User: The target is the EthD domain-containing protein from Paraburkholderia.

Target sequence: MSHIASPTVYVTYEGAPADRFDRSYYVEHHLPLVMRAWQQYGLESVAAFFPPLTHVGTLVICECRFRDEAAIDTAFGSQEAAAVMADVPRFTDLAPTRLRITLL

Starting nanobody, numbered sequentially along the chain: QVKLQQSGGGLVQPGGSLRLSCAASESISDALYLGWYRQAPGNQRELVATIDKYDGIEYADSVKGRFTISRDNAKNTVYLQMNNLEPGDTAVYYCNLIRFRSVVVVVAYWGQGTQVTVSS

Advisor: The structures and outcomes here are all computed, so every statement about binding is a prediction rather than a measurement.

User: What does N96S do in the nanobody's CDR3?

Advisor: It is predicted to be helpful, and the variant becomes the running best. Asn96 hydrogen-bonds to Gln39 in a target helix, whereas the shorter serine only grazes it. Meanwhile, the binder's Tyr33 gains contact with the target's Pro32. These contacts don't clearly explain the improvement.

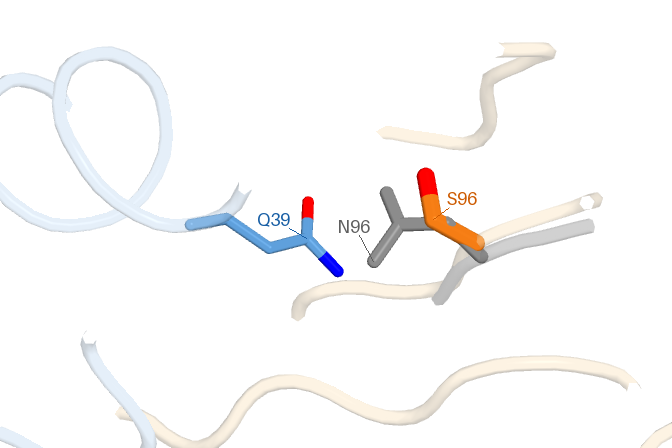
N96S beside the target's Gln39, with the old side chain gray, the new one orange and target residues blue. Each close-up shows one of several predicted models, with close polar atoms joined by dashes; the discussion ignores those that don't recur across predictions.

User: What about Y33R in CDR1 with I98L in CDR3?

Advisor: The pair is predicted to be very harmful and is dropped. In the running best, Tyr33 lies against the target's Pro32 and Arg36, and Ile98 against Met35, Arg36 and Gln39. The variant cannot be placed reliably. A new arginine might repel Arg36, though leucine's different branching could also matter.

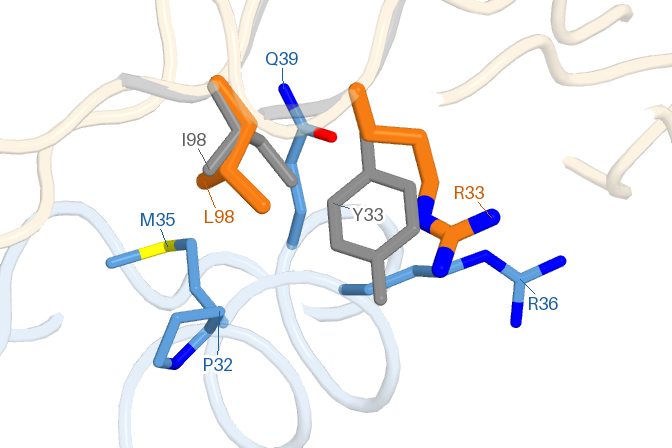
Y33R and I98L laid onto the earlier pose, with the target's Pro32, Met35, Arg36 and Gln39.

User: And L97D with Y109F, both in CDR3?

Advisor: These are predicted to be harmless but offer no gain, so neither is kept. Both positions only brush the target's Gln39, before and after, which may be why even a new charge is tolerated.

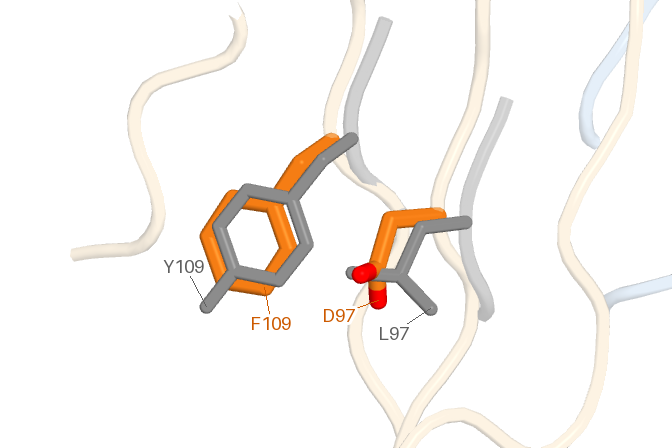
L97D and Y109F, with no target residue close enough to draw.

User: How does L32N in CDR1 fare?

Advisor: It is predicted to be harmful, and leucine stays. The binder's Leu32 rests on the target's Pro32, while asparagine makes no lasting contact and the pose shifts. A polar amide is probably a poor partner for proline's nonpolar ring.

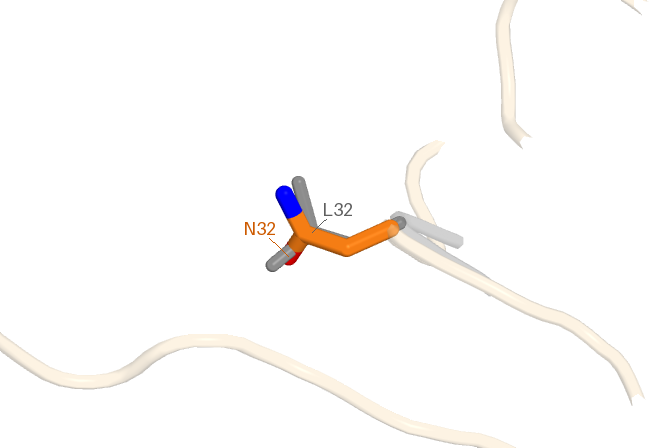
L32N with the old binder laid onto the new pose, and no target residue close enough to draw.

User: Suppose E58D in CDR2 is combined with A108M in CDR3.

Advisor: That combination is predicted to be severely harmful and is discarded. Glu58 forms a salt bridge with the target's Arg36. Ala108 sits against Met35 and Gln39 and pairs its backbone with Glu44 in a target strand. No dependable pose emerges for the variant. Aspartate may be too short for the bridge, or methionine too large for alanine's place.

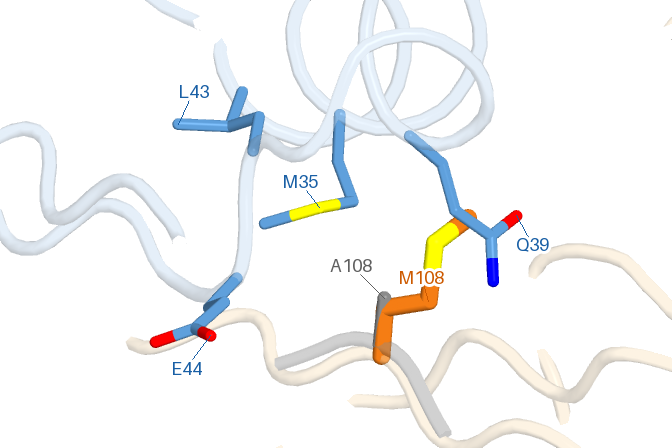
A108M laid onto the earlier pose, with the target's Met35, Gln39, Leu43 and Glu44.

User: What happens with V104S in CDR3?

Advisor: This mutation alone is predicted to be very harmful, so it is left out. Val104 touches the target's Val27 and Ala48 and shares a backbone hydrogen bond with Ala48. With serine, the binder's placement becomes uncertain. A hydroxyl may be unwelcome among these nonpolar neighbors.

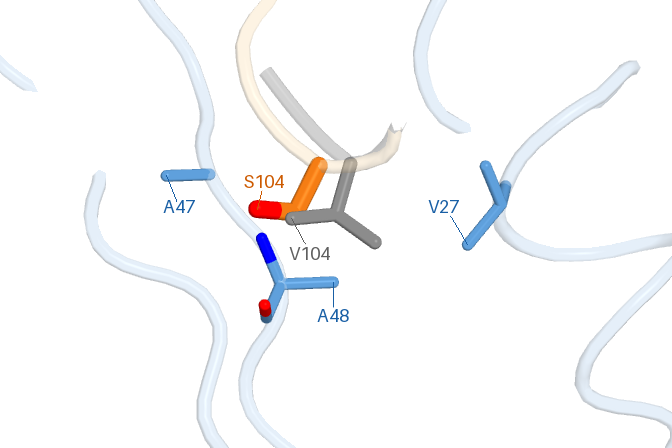
V104S laid onto the earlier pose, with the target's Val27, Ala47 and Ala48.

User: How about L32V with Y109N?

Advisor: The variant is predicted to be harmless, about level with the running best, which stays unchanged. Valine keeps the contact with the target's Pro32 that asparagine loses, suggesting that nonpolar character matters more there than length. Asn109 gives up a faint touch on Gln39, and the binder's Phe100 gains contact with the target's Pro32.

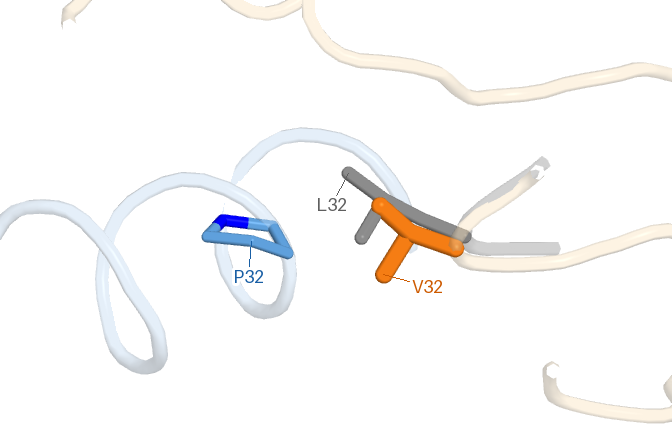
L32V beside the target's Pro32.

User: What comes of E58L with V103T in CDR3?

Advisor: Together they are predicted to be highly harmful, and neither is kept. No reliable pose is found. Leucine cannot replace Glu58's salt bridge to the target's Arg36, while Val103 only skims Val27. The missing charge is therefore the likelier cause, though it isn't tested alone.

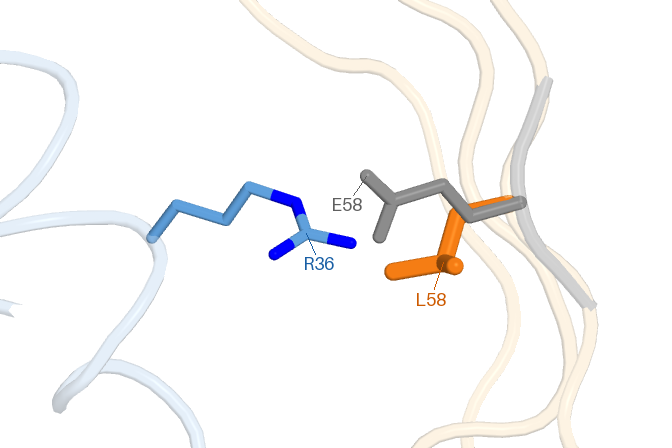
E58L laid onto the earlier pose, with the target's Arg36.

User: What do F100H and V105A do in CDR3?

Advisor: They are predicted to be helpful and join N96S in the running best. Phe100 leans on the target's Val27, whereas the more polar histidine lightly touches Val27, Glu28 and Pro32. Ala105 keeps valine's contact with Ala47, and the binder's Val107 now meets Ser45. Smaller side chains may let the loop settle along the target strand, but neither mutation can be credited individually.

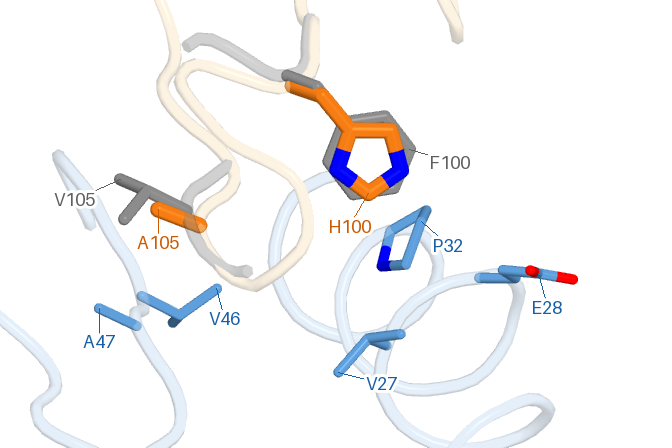
F100H and V105A with the target's Val27, Glu28, Pro32, Val46 and Ala47.

User: And V107E with A108R, side by side in CDR3?

Advisor: This pair is predicted to be very harmful and is not carried forward. Glu107 trades valine's packing against the target's Ser45 for glancing contacts with Met35, Glu44 and Ser45. Arg108 still touches Met35 and Gln39, adds packing with Glu44 and hydrogen-bonds to Leu43's backbone, but the backbone pairing with Glu44 disappears. The binder's Tyr37 also gains packing and a hydrogen bond with Gln39. The new contacts seem not to compensate for disturbing the strand pairing.

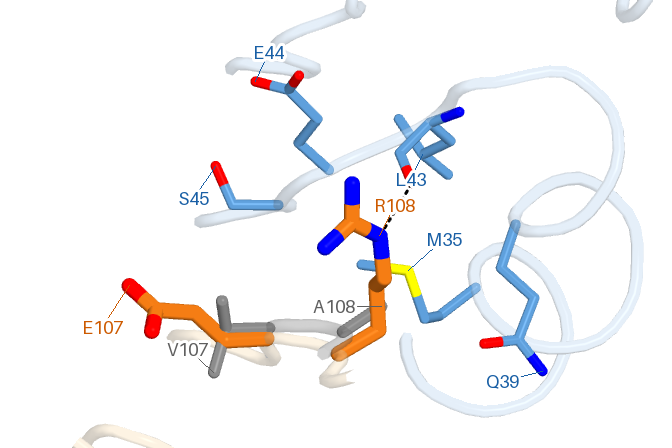
V107E and A108R with the target's Met35, Gln39, Leu43, Glu44 and Ser45.

User: What about T50Q in CDR2 with Y109W?

Advisor: The variant is predicted to be helpful, making it the new running best. Thr50 has no stable target contact, but the longer glutamine reaches the target's Arg36, lying against it and forming a hydrogen bond. Trp109 keeps the backbone hydrogen bond to Gln39 that Tyr109 makes by this stage, while the binder's Tyr33 loses contact with the target's Pro32. The extra partner for Arg36 is a plausible reason, although tryptophan may contribute.

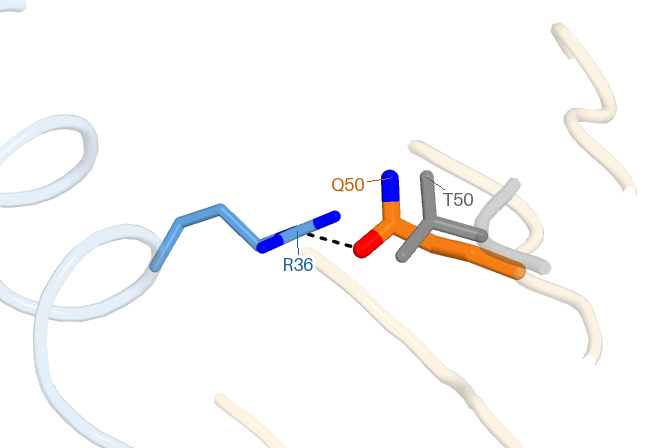
T50Q beside the target's Arg36.

User: How do I98Y and V107F fare?

Advisor: They are predicted to be strongly harmful, so both are dropped. The aromatic rings meet the same target residues as before: Met35, Arg36 and Gln39 for Tyr98, and Ser45 for Phe107. However, the binder's Gln50 no longer packs against Arg36, and Trp109 loses its backbone bond to Gln39. The added bulk may push neighboring contacts apart.

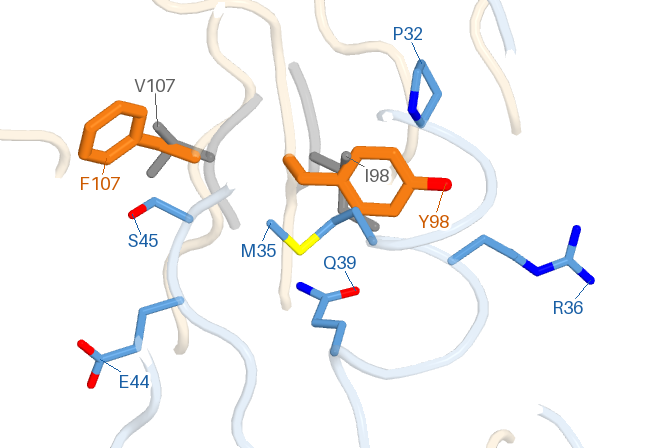
I98Y and V107F with the target's Pro32, Met35, Arg36, Gln39, Glu44 and Ser45.

User: What if Y33R is paired with S96Y?

Advisor: This is predicted to be very harmful, and the running best stands. Tyr33 rests on the target's Arg36 and Ser96 just reaches Gln39, but the variant has no trustworthy pose. Charge repulsion at position 33 would fit both variants containing Y33R, though tyrosine could also crowd position 96.

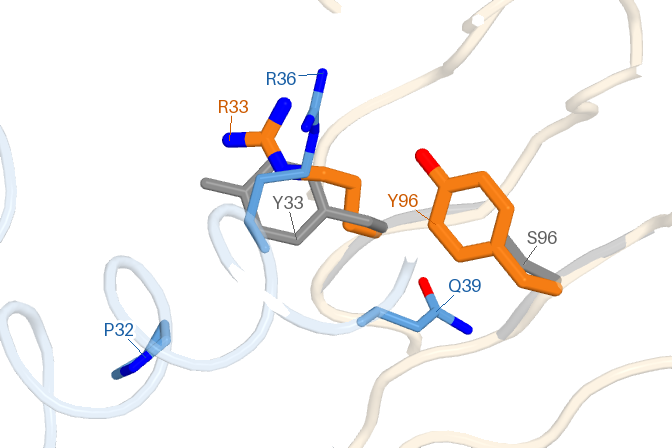
Y33R and S96Y laid onto the earlier pose, with the target's Pro32, Arg36 and Gln39.

User: And S96F with I98P?

Advisor: These are predicted to be severely harmful and are set aside. The binder cannot be positioned with confidence. Phenylalanine puts a large ring where serine grazes the target's Gln39. Proline restricts the backbone and probably cannot reproduce Ile98's packing across Met35, Arg36 and Gln39. Either could be responsible.

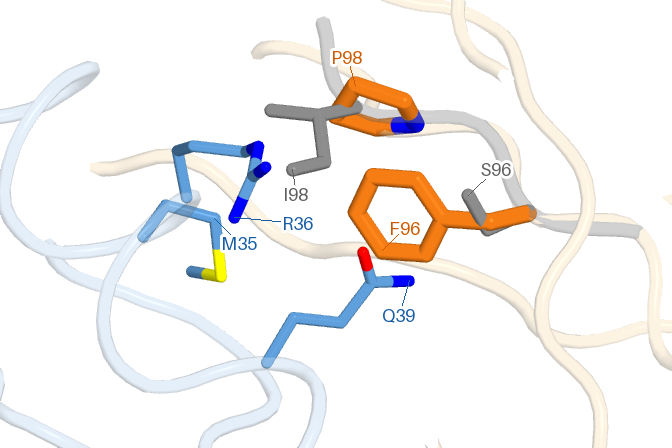
S96F and I98P laid onto the earlier pose, with the target's Met35, Arg36 and Gln39.

User: What is the result of H100L with A108I?

Advisor: The variant is predicted to be very harmful and is discarded. Its pose is unresolved. His100 makes only light contacts with the target helix, whereas Ala108 is tucked against Met35 and Gln39 and pairs with Glu44's backbone. Crowding at position 108 would fit the methionine and arginine variants too, although each carries a second mutation.

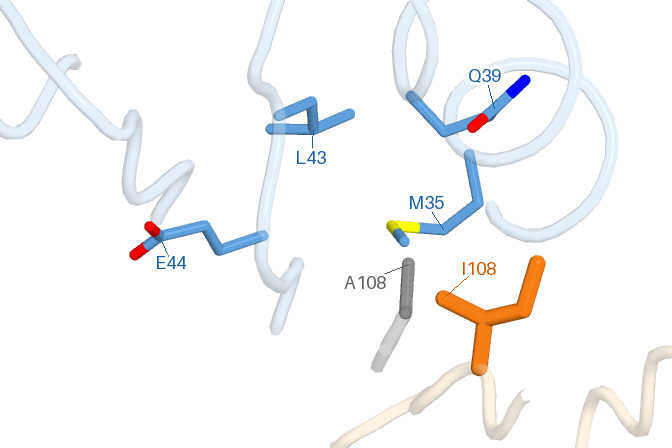
A108I with the target's Met35, Gln39, Leu43 and Glu44.

User: How about V104A with A108G?

Advisor: The two are predicted to be helpful and enter the running best. Ala104 lets go of the target's Val27 but keeps its packing and backbone bond with Ala48. Gly108 gives up packing with Met35 and Gln39 while staying paired with Glu44. The binder's Tyr33 regains the target's Pro32, and Ser96 hydrogen-bonds to Gln39. Less bulk may allow a closer fit. Since alanine is tolerated at 104, serine's problem there is probably polarity rather than size.

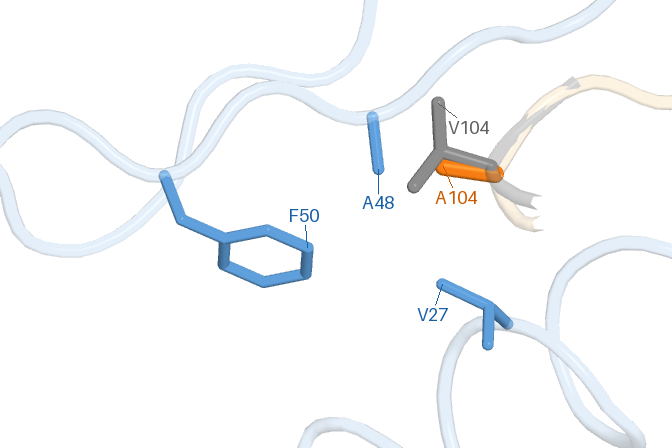
V104A with the target's Val27, Ala48 and Phe50.

User: What do I98W and V106Y do in CDR3?

Advisor: They are predicted to be highly harmful, and neither is adopted. Trp98 adds the target's Pro32 to isoleucine's contacts. Tyr106 keeps valine's packing with Leu31, Pro32, Met35 and Val46 and its backbone bond to Val46, and adds a hydrogen bond to Val27's backbone. The binder's Ala104 also reaches Val27.

However, the binder's Leu32 and Tyr33 come off the target's Pro32, Gln50 loses its packing with Arg36, and the binder's Arg101 approaches the like-charged target Arg65. The large rings may wedge the rest of the interface out of position.

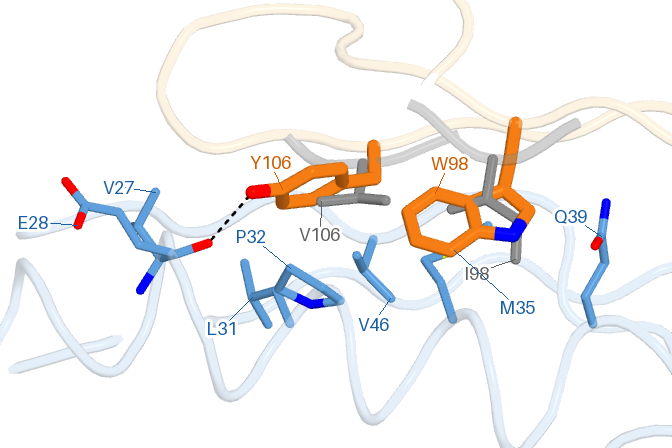
I98W and V106Y with the target's Val27, Glu28, Leu31, Pro32, Met35, Gln39 and Val46.

User: Which design is best overall, and what does this target want?

Advisor: The best carries T50Q, N96S, F100H, V104A, V105A, A108G and Y109W. It is predicted to be far better than the start, with a confidently modelled interface.

Final sequence: QVKLQQSGGGLVQPGGSLRLSCAASESISDALYLGWYRQAPGNQRELVAQIDKYDGIEYADSVKGRFTISRDNAKNTVYLQMNNLEPGDTAVYYCSLIRHRSVAAVVGWWGQGTQVTVSS

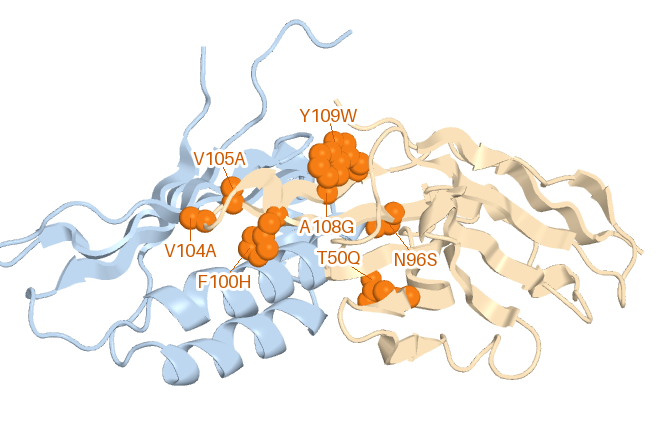
The final complex, with the target pale blue, the binder pale orange and side chains that differ from the start as orange spheres.

The predictions favor a compact CDR3 running along the target strand, with binder residues 104, 106 and 108 pairing their backbones with Ala48, Val46 and Glu44. They favor alanine at 104 and 105, valine at 106 and 107, and glycine at 108.

Against the target helix, they favor Ile98 across Met35, Arg36 and Gln39, and a nonpolar residue at binder position 32 on Pro32. The target's Arg36 is best surrounded by the binder's aromatic Tyr33, hydrogen-bonding Gln50 and acidic Glu58. Its Gln39 is met by a small, polar Ser96 and the backbone of position 109, where the side chain can vary. The framework's Tyr37 and Trp110, never mutated, cover Gln40.

The predictions disfavor polar replacements at binder positions 32 and 104. They also argue against arginine at 33, replacing Glu58 or Ile98, and added bulk at 96 or 106 to 108, though that evidence comes entirely from paired mutations.